# A minibinder against a bacterial DUF4258 domain-containing protein

The target is a bacterial DUF4258 domain-containing protein.

Target sequence: MAKIGWIEKIRHGFEADSVLYTRHAKIEMETEEFGRIFDNEVYEAVCKGEVIEEYPDDRPYPSVLILGMTTIARPLHIVCAYNADEDMAIVITVYQPDPELWIDFKRRKRS

Starting binder sequence: NRVSEEAFEEARELVQEVIDRFEEEGEDFSNWEVGDRLMSEVHEILDEYLPEDGDRAARARIYKLIGSRVGEQAPMFREAFEQKYERILRRQ

The two are predicted to dock like this:
Amino acid sequence: MAKIGWIEKIRHGFEADSVLYTRHAKIEMETEEFGRIFDNEVYEAVCKGEVIEEYPDDRPYPSVLILGMTTIARPLHIVCAYNADEDMAIVITVYQPDPELWIDFKRRKRS
Amino acid sequence: NRVSEEAFEEARELVQEVIDRFEEEGEDFSNWEVGDRLMSEVHEILDEYLPEDGDRAARARIYKLIGSRVGEQAPMFREAFEQKYERILRRQ
């Protein structure tokens, strides 16, 4: 099977309420400078989002960077992996991308 | 503020020692569980020397130090981590 199912596996985890947030992710969500990020917003963004970067060398599982919009059009970046043994999505970190650093929230501005 | 800067320097030294130890032990920062353990130790230091209700800029300087040391390898600390703390520092 091709690897193009990462986003689908991650969505399956969220739909089944099988999601692990790292302690780091919860802290970053709580202290987000653009405003606190709530669990339901992460769900909304994952469900309609797209993979914009892949990190195949991340451990213990490969991860992806997802760009998604909440229902009020708030952009979120979500670094997420999938644990196939537990059928579980792992939210490694979440933040709102700064438009000063990202073009269309998808492409890094050159520095 | 001299007291804040002294607390920052102490926290900085301790955090660097933690990172040095993780590196000496061969810890793999591409593994998010390693990053969580690192941050657990860092937060113990920060809670003692640079508490949340104190100097936000000093805490941000520590987080940027972590990003500069391990951020390229670490899923938790990639540019997202530096983006947040750079923004905090710009506003000071």
């Amino acid at each position: 099977m091709a690897k193009i199912g990462w986003i689908e596996k991650i969505r399956h985890g969220f739909e089944a309420d099988s999601v692990l947030y790292t302690r780091h992710a919860k802290i970053e969500m709580e202290t987000e400078e653009f405003g606190r990020i709530f669990d339901n917003e992460v769900y909304e963004a994952v469900c309609k989002g797209e993979v914009i970067e892949e990190y195949p060398d991340d451990r213990p599982y490969p991860s992806v960077l997802i760009l998604g919009m909440t229902t009020i059009a708030r952009p979120l970046h979500i670094v997420c992996a999938y644990n196939a043994d537990e059928d579980m999505a792992i939210v490694i970190t979440v933040y709102q991308p700064d438009p000063e650093l990202w073009i269309d929230f998808k492409r890094r501005k050159r520095s | 503020n001299r007291v804040s800067e002294e607390a920052f320097e102490e926290a900085r030294e301790l955090v660097q020692e933690v990172i040095d130890r993780f590196e000496e032990e061969g810890e793999d920062f591409s593994n998010w569980e390693v990053g969580d353990r690192l941050m657990s130790e860092v937060h113990e230091i920060l809670d003692e020397y640079l508490p949340e209700d104190g100097d936000r800029a000093a805490r941000a300087r520590i987080y940027k130090l972590i990003g500069s040391r391990v951020g390229e390898q670490a899923p938790m600390f990639r540019e997202a981590f530096e983006q947040k703390y750079e923004r905090i520092l710009r506003r000071q």

Every structure and binding effect described here is predicted by computation, not measured.

## The loop before helix 2

The first step swaps the binder's Asn31 to Trp and Tyr85 to Arg. When these enter the starting design, our initial baseline, predicted binding declines sharply. Asn31 normally rests against the target's Arg59, while Tyr85, on helix 4, hydrogen-bonds to the target's Glu28. The variant has no reliably modelled position on the target, so neither its contacts nor each swap's share can be read.

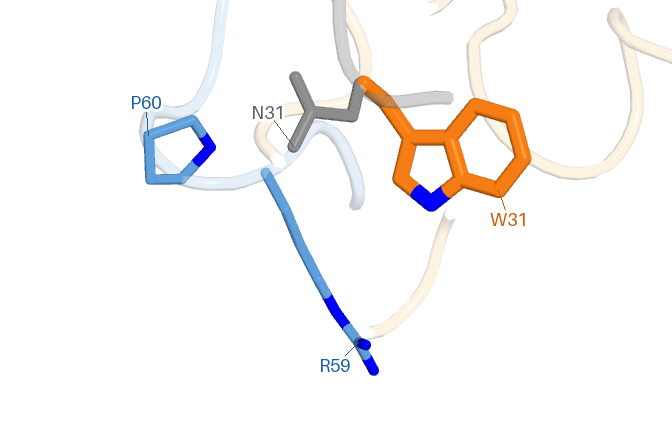
Asn31 to Trp near the target's Arg59 and Pro60, with the old side chain gray, the new one orange and target residues blue. Here and below, any dashes link polar atoms that lie close in one sampled model; the text counts only contacts that most of the models share.

Asn31 to Val with Ile88 to His is a large loss for predicted binding. In the baseline, Ile88 lies against the target's Glu33. Again the binder cannot be placed with confidence, and either swap could be responsible.

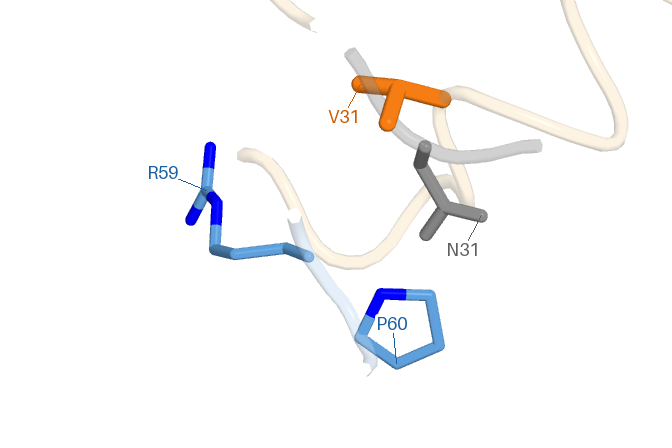
Asn31 to Val, with the target's Arg59 and Pro60.

## Helix 2 and the approach to helix 4

With Trp32 to Tyr and Met76 to Lys, computed affinity seems about the same as the baseline's. Tyr32 keeps the backbone hydrogen bond to the target's Arg59 and the packing on Thr22, Pro60, Ile90 and Ile92, but not Leu20. Lys76 gives up methionine's contacts with the target's His24 and forms a salt bridge to Asp58. Another aromatic ring may suffice at position 32, though the swaps could offset each other. Neither is kept.

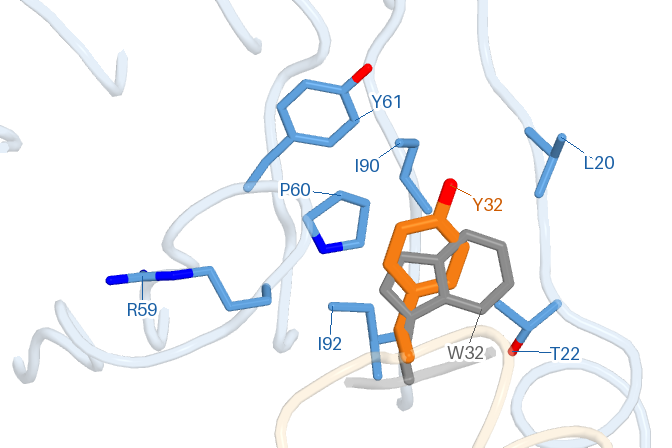
Trp32 to Tyr among the target's Leu20, Thr22, Arg59, Pro60, Tyr61, Ile90 and Ile92.

Under the binder swap Glu33 to Met, predicted binding is greatly improved. The glutamate only grazes the target's Pro60, whereas methionine packs against it. Neighboring Trp32 also leaves the target's Thr22 and gains contacts with Asp58 and Arg59. A flexible, nonpolar side chain probably suits the proline ring better than a carboxylate, which prefers water. This variant becomes the baseline.

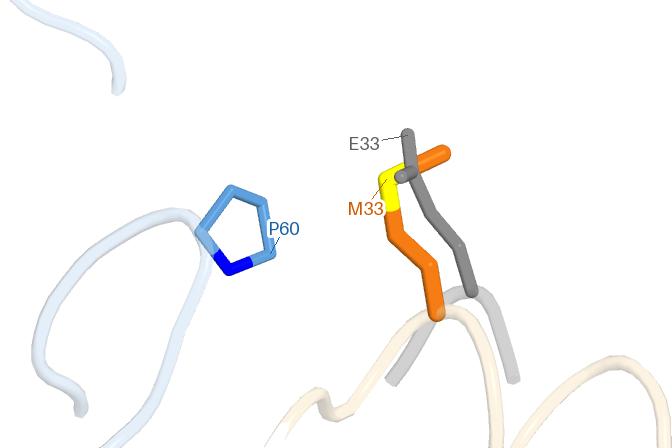
Glu33 to Met beside the target's Pro60.

When Pro75 to Ala enters this baseline, in the loop before helix 4, modelled binding falls steeply. Both residues pack on the target's Tyr55, so the local contact does not explain the drop. Elsewhere, the binder's His43 and Tyr63 lose hydrogen bonds to the target's His24 and Glu28. Proline restricts the backbone and may hold this loop in shape.

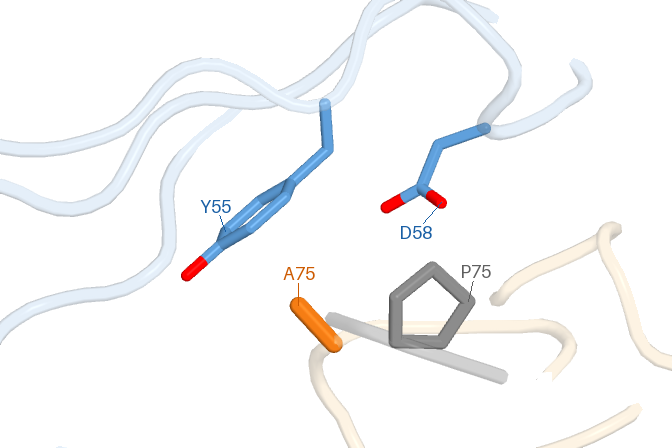
Pro75 to Ala, with the target's Tyr55 and Asp58.

Met76 to Ser with Glu82 to Arg is a gain for predicted binding. In this baseline, Met76 packs on the target's Tyr55 and Asp58. Serine instead hydrogen-bonds to Asp58 and Ser63, and its backbone to Thr93. On helix 4, Arg82 packs on the target's Leu101 but replaces a salt bridge to Arg108 with a like-charge approach. The serine's bonds are a plausible source of the gain, although neither swap is tested alone. Both join Met33 in the baseline.

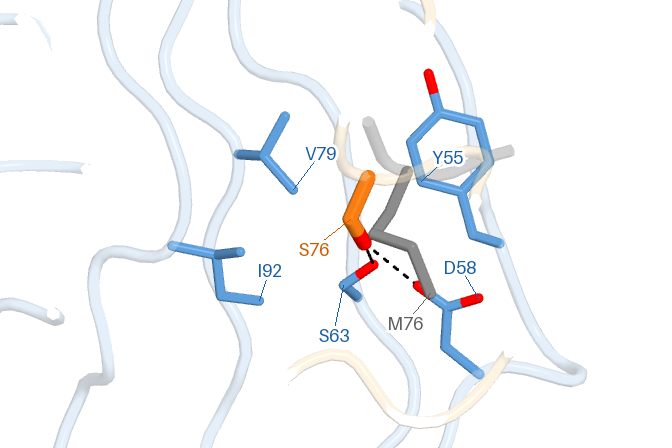
Met76 to Ser among the target's Tyr55, Asp58, Ser63, Val79 and Ile92.

## Helix 4 and the start of helix 2

The Gln83 to Glu variant appears to have lower computed affinity than the baseline. Gln83, on helix 4, packs on the target's Tyr95 and Pro97 and hydrogen-bonds to Trp102 and the backbone of Gln96 and Asp98. Glutamate retains most of this but loses the Gln96 bond and brings negative charge near Asp98. The binder's Arg87 also loses its salt bridge to Asp98. The site seems to prefer a neutral amide, which can both donate and accept hydrogen bonds.

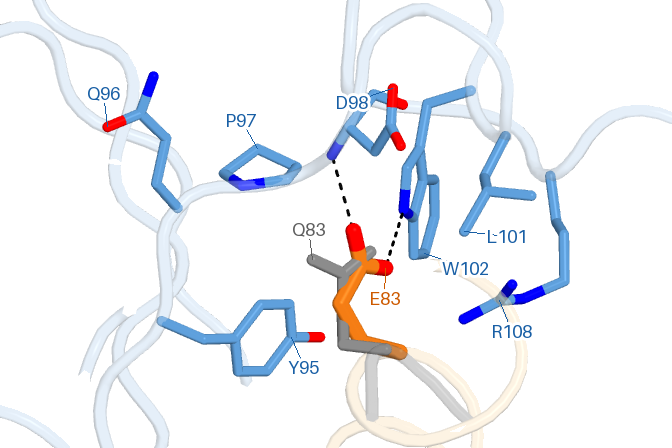
Gln83 to Glu beside the target's Tyr95, Gln96, Pro97, Asp98, Leu101, Trp102 and Arg108.

Predicted binding under Asn31 to Ser is severely impaired. Serine still touches the target's Arg59, although farther away the binder's Ser76 and Gln83 lose hydrogen bonds to the target's Ser63 and Gln96. The local contacts offer no explanation. Asparagine can adopt backbone shapes that most residues find costly, so it may set the turn that positions Trp32.

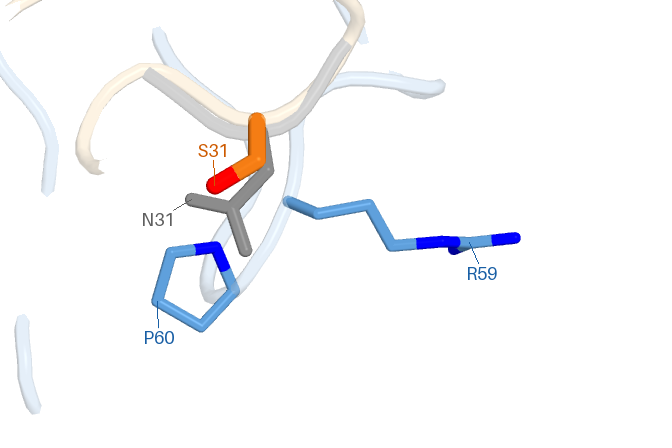
Asn31 to Ser, with the target's Arg59 and Pro60.

When Trp32 to Ser is introduced, modelled binding declines sharply. The baseline tryptophan lies among the target's Asp58, Arg59, Pro60, Tyr61, Ala81, Ile90 and Ile92, and hydrogen-bonds to the backbone of Arg59 and Tyr61. Serine keeps only the backbone pairing with Arg59 and a contact with Ile92. Given the earlier tolerance of tyrosine in a paired swap, this largely nonpolar pocket probably needs a bulky ring to fill it.

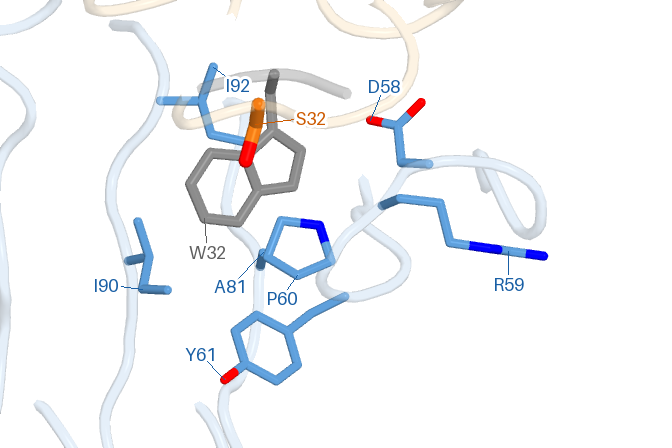
Trp32 to Ser among the target's Asp58, Arg59, Pro60, Tyr61, Ala81, Ile90 and Ile92.

## Polar side chains along the helices

Ser40 to Asp with Glu79 to Pro is a large loss for predicted binding. On helix 2, Asp40 turns a hydrogen bond with the target's Arg23 into a salt bridge. Near the start of helix 4, Glu79 packs on the target's Tyr95, Trp102 and Arg108 and pairs with Arg108's charge, whereas proline reaches only Tyr95. A new salt bridge evidently does not guarantee a gain, but the cost cannot be assigned to either swap.

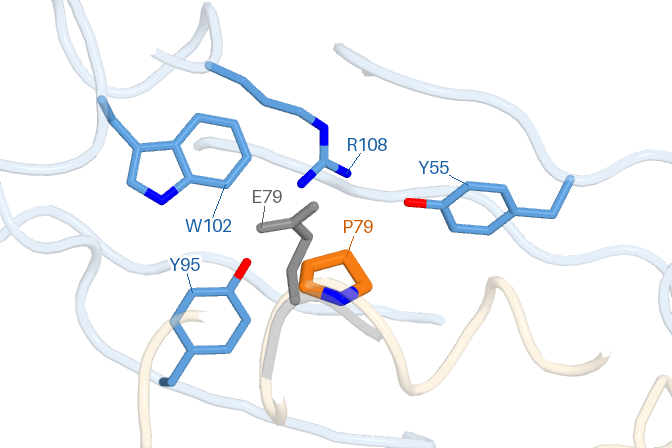
Glu79 to Pro, with the target's Tyr55, Tyr95, Trp102 and Arg108.

With Gln83 to Glu and Arg90 to Leu, computed affinity seems lower than the baseline's. Glu83 now forms a salt bridge to the target's Arg108, but again lacks the bond to Gln96. The binder's Arg90 only brushes the target's Glu100, Leu101 and Ser111, and leucine makes no lasting contact. The decline resembles that of Glu83 alone, suggesting that position 90 matters little here.

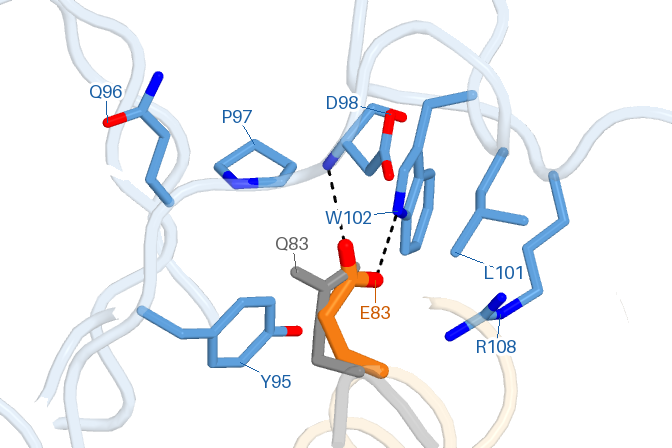
Gln83 to Glu, with the target's Tyr95 to Asp98, Leu101, Trp102 and Arg108.

Modelled binding under Glu79 to Pro with Gln83 to Glu is impaired. Pro79 gives up the target's Trp102 and Arg108, while Glu83 loses Gln96 and Pro97. Yet the decline is broadly like that of Glu83 alone, and milder than when Pro79 accompanies Asp40. This hints that Asp40 contributes to that earlier loss and that Glu79's salt bridge is not indispensable, though effects need not add.

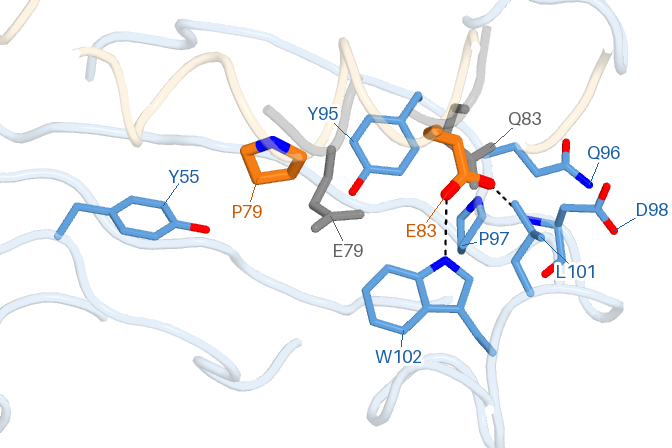
Glu79 to Pro and Gln83 to Glu, with the target's Tyr55, Tyr95 to Asp98, Leu101 and Trp102.

When Gln83 to Leu enters the baseline, predicted binding falls steeply. Leucine packs on the target's Tyr95, Leu101 and Trp102, but makes none of glutamine's hydrogen bonds. Glutamate keeps some of those bonds and costs less, so polar recognition probably matters more here than added nonpolar contact.

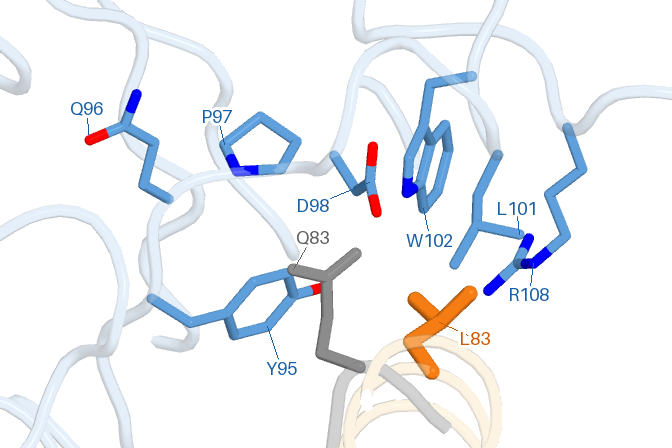
Gln83 to Leu beside the target's Tyr95 to Asp98, Leu101, Trp102 and Arg108.

## The target's Arg59, Leu101, Arg108 and His24

Asn31 to Asp with Arg82 to Leu is a large loss for computed binding. Asp31 still lies against the target's Arg59 but forms no salt bridge, despite its opposite charge. Leu82 loses arginine's packing on the target's Leu101 and finds no steady partner. Either change could be responsible.

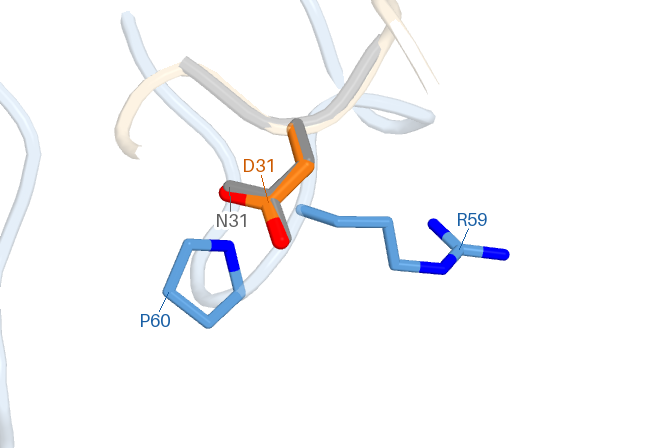
Asn31 to Asp, with the target's Arg59 and Pro60.

The variant with Asn31 to His and Glu86 to Gln appears to have much lower predicted affinity than the baseline. Histidine maintains the contact with the target's Arg59, while Gln86 only skims Leu101, on which Glu86 packs. These small changes hardly explain the result. Every variant replacing Asn31 fares much worse, consistent with a structural role, although only serine isolates the position.

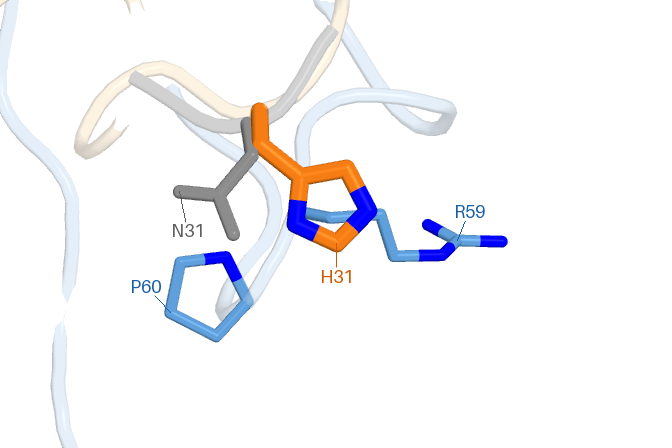
Asn31 to His, with the target's Arg59 and Pro60.

Modelled binding under Glu79 to Arg is severely impaired. Arginine gains a salt bridge to the target's Glu53 and keeps touching Trp102, but loses Tyr95 and sets a positive charge beside Arg108, glutamate's former partner. Since proline also gives up that partner, at a smaller cost when paired with Glu83, repulsion or bulk may matter more than the missing bridge.

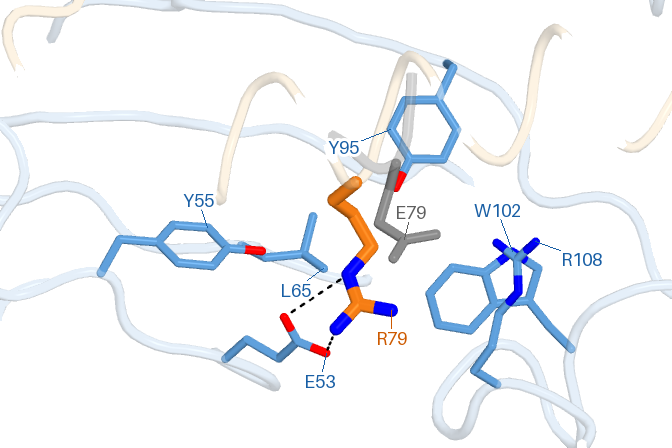
Glu79 to Arg among the target's Glu53, Tyr55, Leu65, Tyr95, Trp102 and Arg108.

When Asp36 to Val is introduced on helix 2, predicted binding declines sharply. Both side chains pack on the target's Thr22, but only aspartate hydrogen-bonds to the backbone of Arg23 and His24. Those residues begin a target helix, where free backbone NH groups welcome a carboxylate. Valine probably covers these groups without satisfying them.

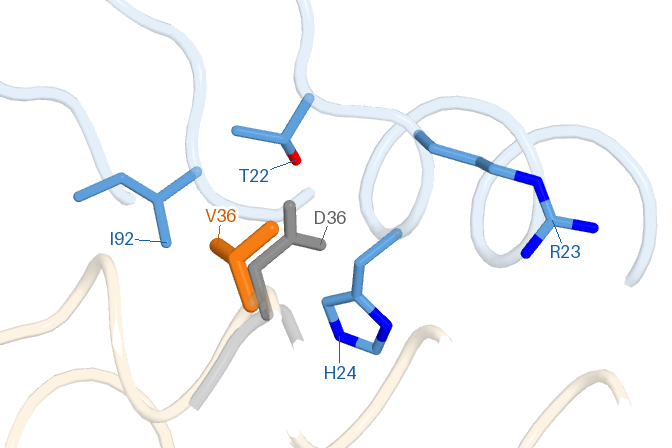
Asp36 to Val beside the target's Thr22, Arg23, His24 and Ile92.

## The resulting interface

The best design carries Glu33 to Met, Met76 to Ser and Glu82 to Arg. It is predicted to bind much better than the starting design, and its interface is modelled with confidence.

Final binder sequence: NRVSEEAFEEARELVQEVIDRFEEEGEDFSNWMVGDRLMSEVHEILDEYLPEDGDRAARARIYKLIGSRVGEQAPSFREAFRQKYERILRRQ

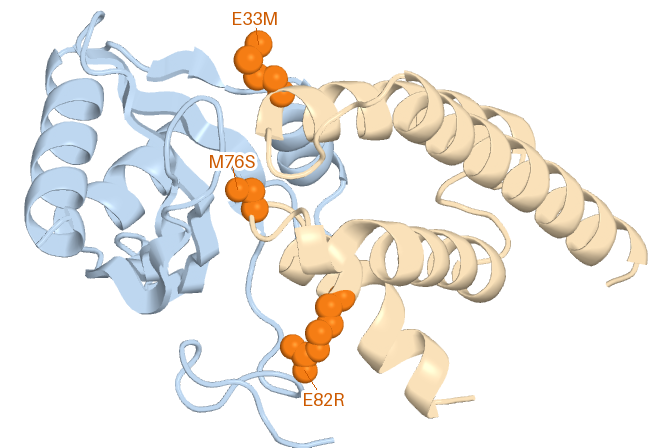
The whole final complex, with the target pale blue, the binder pale orange and side chains that differ from the start as orange spheres.

Around helix 2, the predictions favor a large aromatic residue at binder position 32, filling the pocket by the target's Pro60, Ile90 and Ile92, and nonpolar methionine at 33 against Pro60. They favor asparagine at 31 and proline at 75, probably for backbone shape, and aspartate at 36 to cap the target's helix at Arg23 and His24.

Around helix 4, they favor glutamine at 83 for its hydrogen bonds to the target's Gln96, Asp98 and Trp102, and glutamate at 79 facing Arg108. Serine at 76 and arginine at 82 are supported as a pair.

The predictions disfavor shrinking Trp32 to a small residue, replacing Asn31 or Pro75, putting arginine at 79 or glutamate at 83, and trading the hydrogen bonds of Asp36 or Gln83 for nonpolar bulk. On this target, an extra salt bridge alone is a poor guide to better predicted binding.